The target was Sporulation stage III transcriptional regulator SpoIIID, from bacteria.

Target sequence: MLTEEYGRERCETIAEYIIRTKDTVRGAAAEFGVSKSTVHKDITERLGKISPSLSAAVKSVLEQNKAERHLRGGEATKQKYRRMKKN

Starting nanobody, numbered sequentially along the chain: QVQLVESGGGLVQAGGSLRLSCAVSGRTDSIFAVGWFRQAPGKEREFVAGIRAISGRAYVADSAKGRFTISRDNAKNSVYLQMDSLKPEDTALYYCAADKEPRFRDGVSESIYDYWGQGTQVTVSS

Predicted structure:
Amino acid sequence: MLTEEYGRERCETIAEYIIRTKDTVRGAAAEFGVSKSTVHKDITERLGKISPSLSAAVKSVLEQNKAERHLRGGEATKQKYRRMKKN
Amino acid sequence: QVQLVESGGGLVQAGGSLRLSCAVSGRTDSIFAVGWFRQAPGKEREFVAGIRAISGRAYVADSAKGRFTISRDNAKNSVYLQMDSLKPEDTALYYCAADKEPRFRDGVSESIYDYWGQGTQVTVSS
């Protein structure tokens, strides 16, 4: 049985992109030329119905990005500083 | 750079089965899809089946539906084409190919695939 699944392909593609690149919702929206709200709805509402495992993986990436955004700003600077001092 | 090496081709009688393998090496984390194409003598290369690298969703050409199954083994960085109920019309040089771009549509055009293997010959006798 084949059904029209164009929305499925969009959800999958955005999810795969985020998982592979660790990009944000905003970054994915820019990459694919869709609104941030479309990406968000695809990821939070549509994807879970299509693939619970992809939905979980994407959610994990986005939560990690959110946490690392605060940490990355401070920690990335600290890591770079520490490496420079060691050398 | 990504390298693809096909194997598993050979001679088989009509109605038989054959499993092709595509070993993917190099920057495998840059690949979003792997596809199988085939080219019979005097014909243009045509899409057979593909698989999305992360989701694992397969997509197959109408001519292969019900007979061919594409799968992957991420631990081995390999993609397989299981070919059942083979017909003489399936005789061709089979290529695997890799697409490095994320796409909203399943890729069935050879022009979207960036990396290609050398091909493995499948010959189906009547």

All structures here were modeled, and every effect on binding is a prediction drawn from them, not a measurement.

Introduced into the binder, F32→Y/I54→T gave a predicted affinity far below that of the starting design, the first reference. F32 in CDR1 had packed against target E16, Y17 and R20, and I54 in CDR2 against E16, I19 and R20. The mutant could not be placed reliably. Threonine may have been too small and polar for its patch, but the two replacements were not separated.

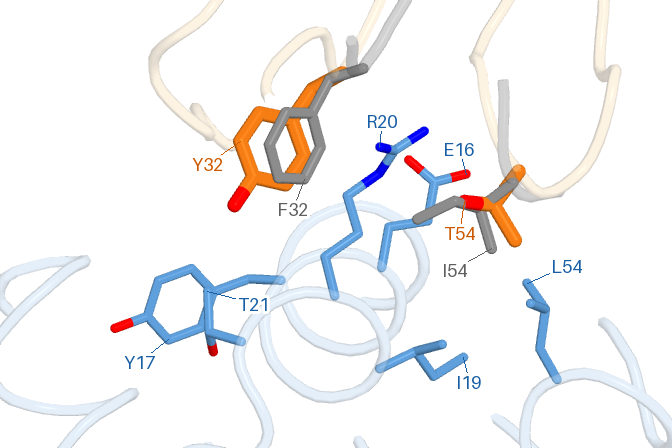
I54→T and F32→Y near target E16, Y17, I19 and R20, with old side chains gray, new ones orange and target residues blue. The close-ups each come from a single predicted structure, whose polar contacts are dashed; the discussion ignores those that don't recur across predictions.

The binder carrying D29→W/R57→Q was predicted to underperform the reference by a wide margin, and its pose was uncertain. D29 in CDR1 had made a backbone hydrogen bond to target R20. R57 in CDR2 had lain against target R8 and formed a salt bridge with E12, which neutral glutamine could not reproduce, though the bulky tryptophan may also have interfered.

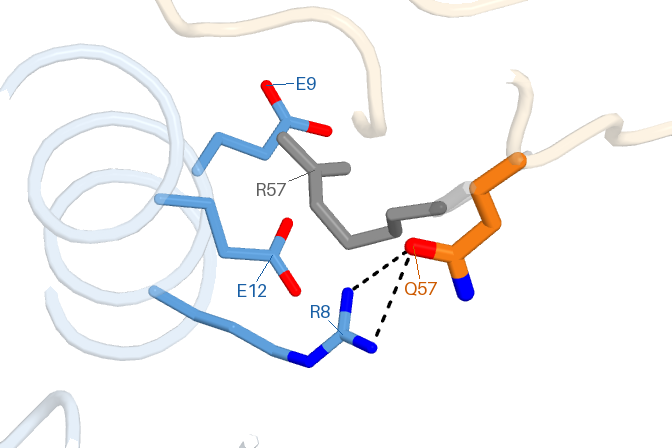
R57→Q beside target R8, E9 and E12.

F32→Y/R103→K made the modeled binder bind better, and this mutant became the reference. Y32 kept the packing on target E16, Y17 and R20, while K103 in CDR3 only grazed T13, where arginine had made a backbone hydrogen bond. Binder R52 and R57 each gained a salt bridge to target E9, and binder D106 lost its backbone bond to it. The new charge pairs may explain the gain. Tyrosine's acceptance here also cast suspicion on I54→T in the first mutant.

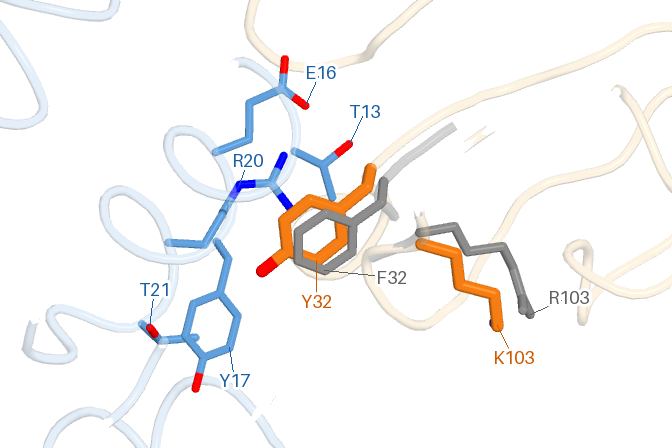
F32→Y and R103→K with target T13, E16, Y17 and R20.

In silico, R52→A/I54→L lowered affinity sharply and left no dependable pose. R52 in CDR2 had formed salt bridges with target E9, E12 and E16 and a hydrogen bond with T13, all beyond the reach of alanine. That seemed the likelier cause, although leucine's different branching could have disturbed the packing of I54 on target E16 and R20.

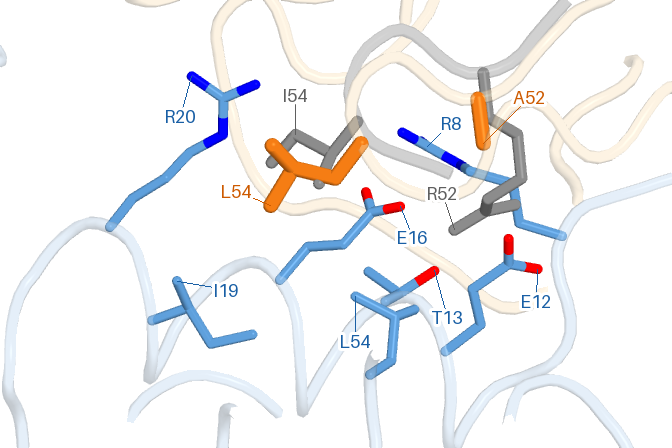
I54→L and R52→A near target E12, T13, E16 and R20.

R57→G in the binder was expected to weaken binding severely, and the model found no convincing arrangement. Arginine had paired with target E9 and E12 and packed on R8 despite their like charges. This lone replacement suggested that its contribution outweighed that repulsion, though glycine may also have loosened the loop.

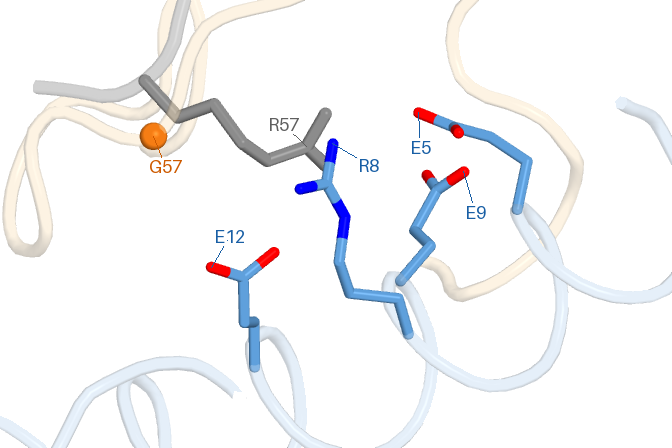
R57→G with target E5, R8, E9 and E12.

For P102→A/I112→E, the model expected binding to fall steeply, and it could not settle on a pose. Both positions lay in CDR3, where P102 had rested against target Y17 and F32 and I112 had made no lasting contact. Losing the proline ring could have cost both packing and loop rigidity, while glutamate added negative charge to a binder facing an acidic surface.

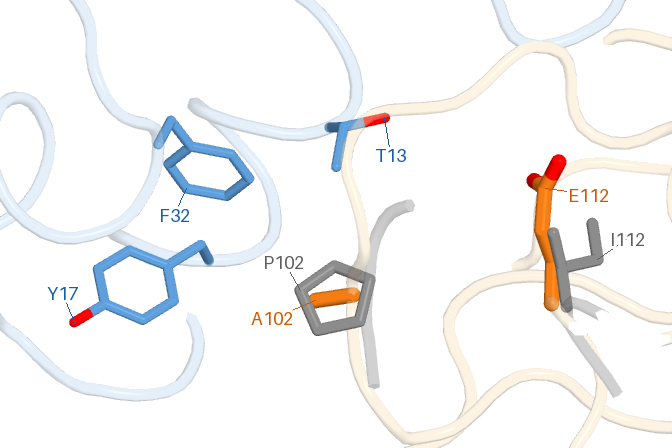
P102→A and I112→E with target T13, Y17 and F32.

Placed in CDR1, Y32→I gave a much poorer predicted affinity and no trustworthy complex. Phenylalanine and tyrosine had both packed across target E16, Y17 and R20. Hydrophobicity alone was apparently not enough, and the site seemed to need a broad, flat ring.

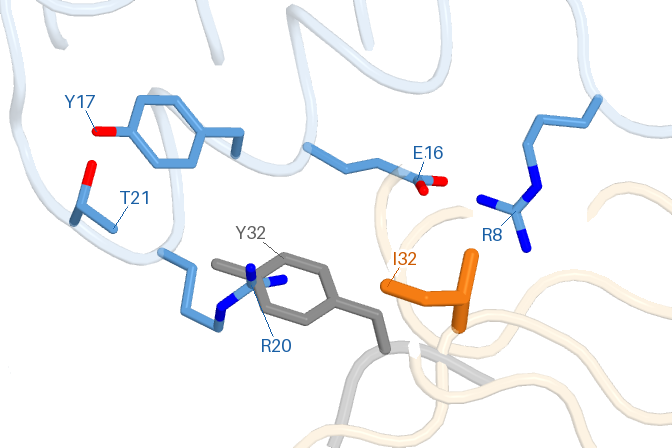
Y32→I beside target E16, Y17 and R20.

The binder with P102→L underperformed the reference in the predictions, and its placement was unclear. Leucine could in principle have packed on target Y17 and F32 as proline had, so the loss hinted that proline's compact shape or its restraint of the backbone mattered.

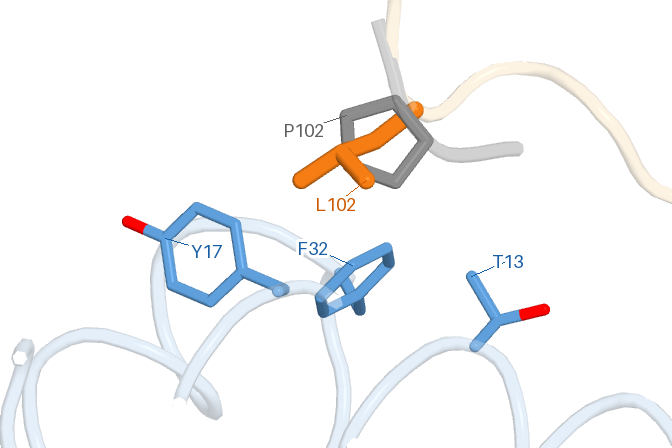
P102→L near target T13, Y17 and F32.

R57→Y made the binder's computed binding far worse, with no well-defined pose. Tyrosine offered bulk for packing on target R8 and E12, but could not form arginine's salt bridges to E9 and E12. Together with the glycine result, this pointed to a need for positive charge and reach.

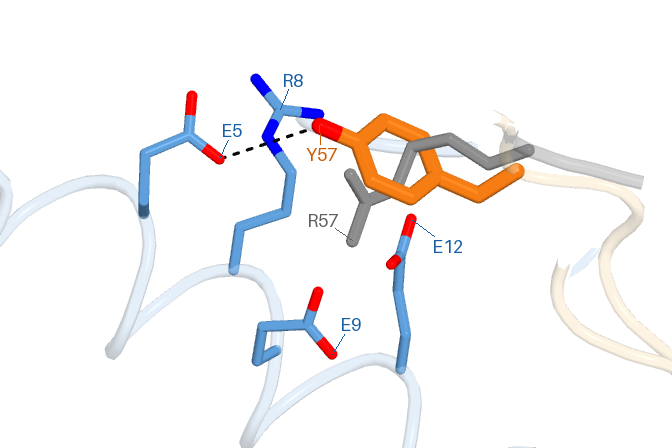
R57→Y facing target E5, R8, E9 and E12.

In the model, A33→V raised affinity greatly, and the mutant became the reference. Neither residue at this CDR1 position touched the target consistently, and the only new contact was binder D106 packing on target E9. The contacts did not explain so large a gain. Valine may have steadied the loops from within, next to binder Y32.

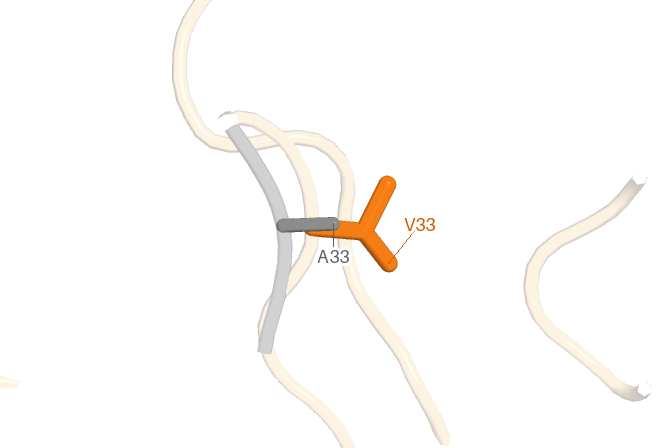
A33→V, with no target residue close enough to draw.

A53→L/G107→S was expected to raise affinity, and both replacements were carried into the next reference. In CDR2, A53 had brushed target R20, and leucine made no persistent contact. In CDR3, S107 hydrogen-bonded to target E9 through both backbone and side chain, where glycine had made no stable contact. Binder D106 stopped packing on E9, and binder R57 traded its salt bridge with E9 for one with E5. Serine's bonds were a plausible source of the gain, but it was not tested alone.

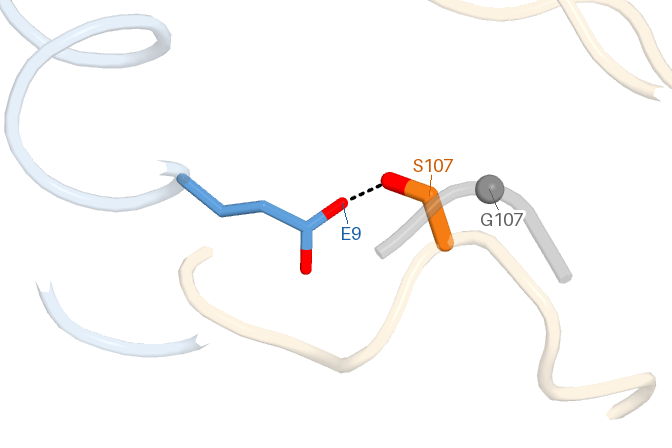
G107→S beside target E9.

With Y32→V/Y59→L, the model expected binding to drop heavily and gave no credible pose. Valine removed the ring that lay on target E16, Y17 and R20, echoing the isoleucine mutant. Y59 in CDR2 had packed on target E9 and hydrogen-bonded to it, and leucine lacked a hydroxyl for that bond. Either loss could have contributed.

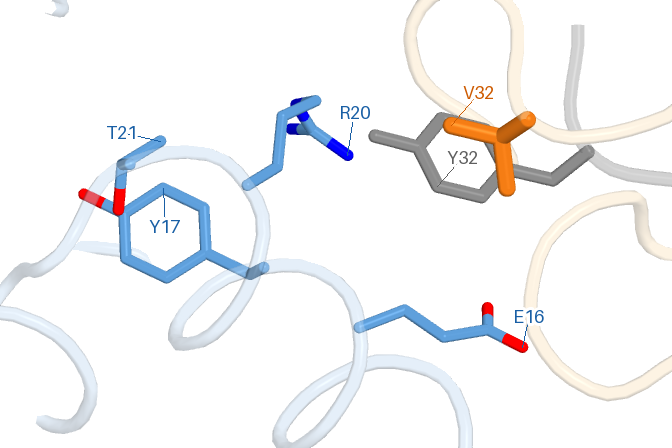
Y32→V with target E16, Y17, R20 and T21.

Introduced alone, F104→S badly compromised the predicted affinity. This CDR3 phenylalanine had nestled among target Y6, R10, T13, I14 and F32, whereas serine held on to none of them. The binder shifted, R57 lost its contacts with target E5 and R8, and Y59 stopped packing on E9. The ring therefore appeared to be an anchor that also kept CDR2 in position.

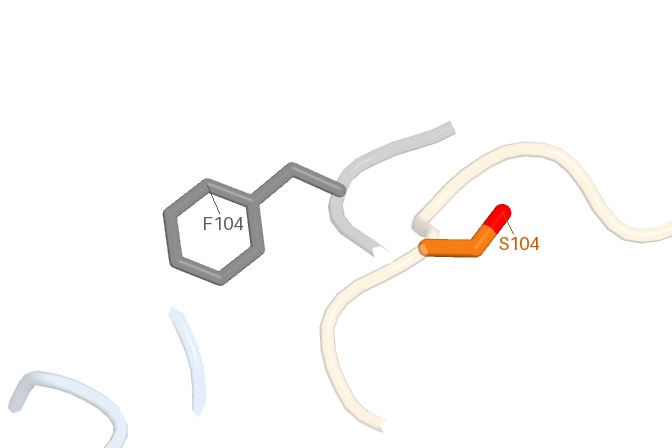
F104→S, with the old binder laid onto the new pose and no target residue close enough to draw.

The binder carrying R57→Q/P102→F fell far short of the reference in predicted binding and could not be positioned with confidence. Glutamine gave up the charge that paired with target E5 and E12, and phenylalanine put a large ring where proline had fitted against target F32. Both positions had already proved sensitive to single replacements.

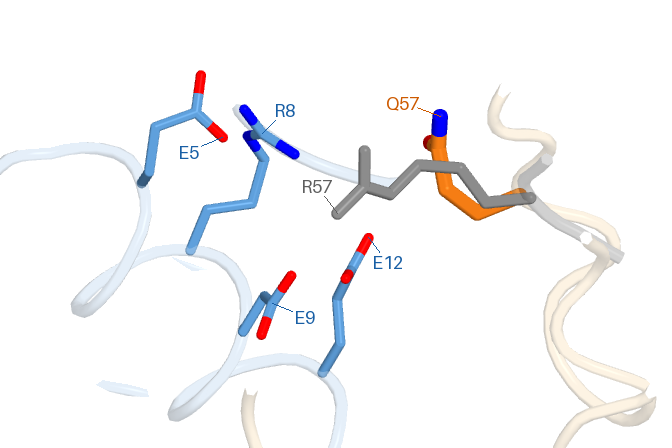
R57→Q near target E5, R8, E9 and E12.

S55→R/D106→M made the modeled binder bind much worse, despite adding contacts. S55 in CDR2 had hydrogen-bonded to target E16 and touched L54, while arginine paired with E12 and packed on S51 and L54. M106 removed a like-charge clash with target E9 and packed on L2 and Y6, but binder S107 lost both bonds to E9. The new contacts apparently did not make up for the lost hydrogen bonds.

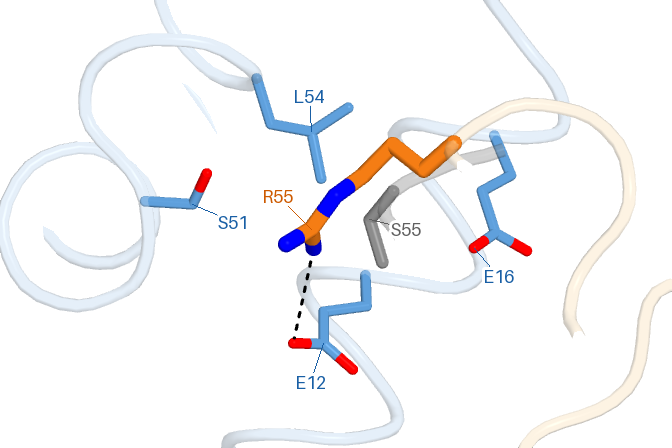
S55→R with target E12, E16, S51 and L54.

By computation, Y32→E/R57→K lowered affinity drastically and left the complex unresolved. Glutamate replaced the aromatic ring with a negative charge near target E16. Lysine kept the positive charge that had paired with target E5 and E12, but lacked arginine's broad guanidinium group. Since losing the ring could have been enough, lysine's own effect remained unknown.

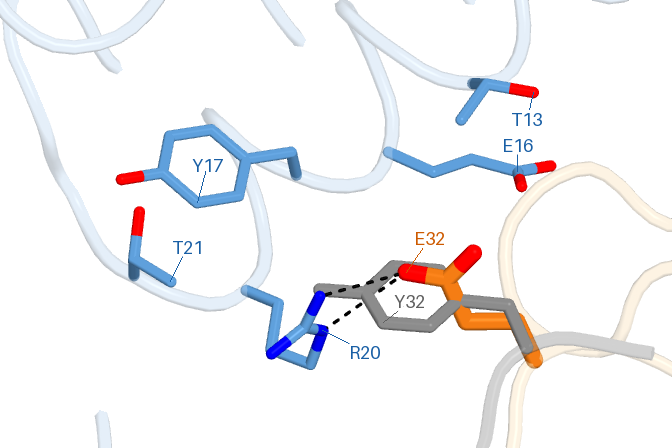
Y32→E beside target E16, Y17 and R20.

R57→Y/F104→H was expected to cut affinity deeply, and no reliable pose emerged. Tyrosine, already unfavorable alone, could not keep the salt bridges to target E5 and E12. Histidine was smaller and more polar than phenylalanine and may have suited the pocket around target Y6, I14 and F32 poorly, but this pairing could not show that.

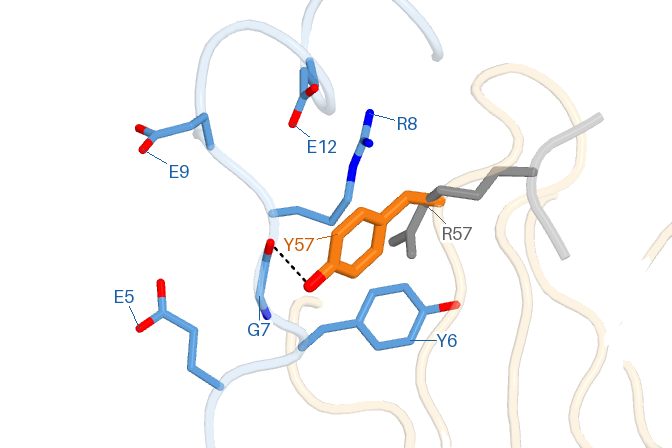
R57→Y with target E5, R8, E9 and E12.

For S30→W/I54→W, the model expected a large fall in binding. S30 in CDR1 had only skimmed target R20, and tryptophan reached T21, M84 and K85. W54 kept the packing on target E16 and I19 but exchanged R20 for L54 and A57, and binder S55 lost its hydrogen bond to E16. The added bulk may have displaced a well-fitted CDR2.

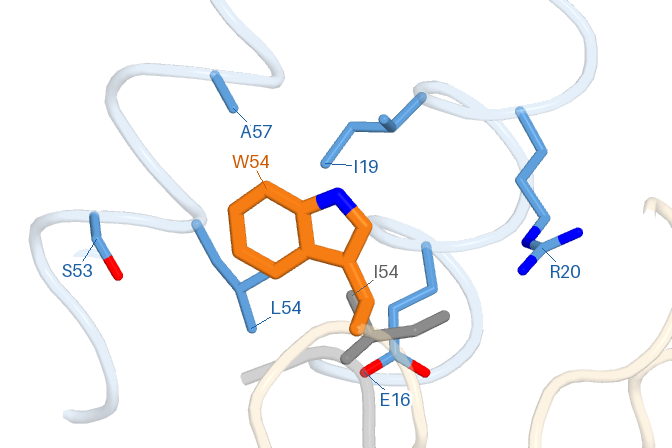
I54→W among target E16, I19, R20, L54 and A57.

The best design carried F32→Y/A33→V/A53→L/R103→K/G107→S. It had a confidently modeled interface and was predicted to bind far better than the starting nanobody.

Final sequence: QVQLVESGGGLVQAGGSLRLSCAVSGRTDSIYVVGWFRQAPGKEREFVAGIRLISGRAYVADSAKGRFTISRDNAKNSVYLQMDSLKPEDTALYYCAADKEPKFRDSVSESIYDYWGQGTQVTVSS

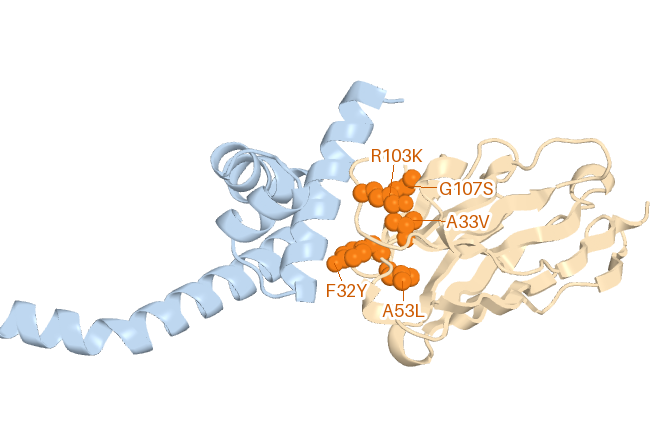
The final complex, with the target pale blue, the binder pale orange and the side chains that differ from the start as orange spheres.

The predictions favored a binder that met the target's acidic helical face, E5, E9, E12 and E16, with arginines at binder positions 52 and 57 and hydroxyl groups at 55, 59 and 107. Around these polar contacts, they favored phenylalanine at 104 in the pocket of target Y6, R10, T13, I14 and F32, an aromatic ring at 32 across target E16, Y17 and R20, and proline at 102 against target F32. Isoleucine at 54 was best left in place, although it was only ever replaced alongside another residue. Valine at 33 gave the largest predicted gain without steady contact of its own.

The changes to avoid, according to the models, were removing the charge at binder position 57, stripping the rings from 32, 102 or 104, and adding large side chains that won peripheral contacts at the expense of hydrogen bonds to target E9 and E16.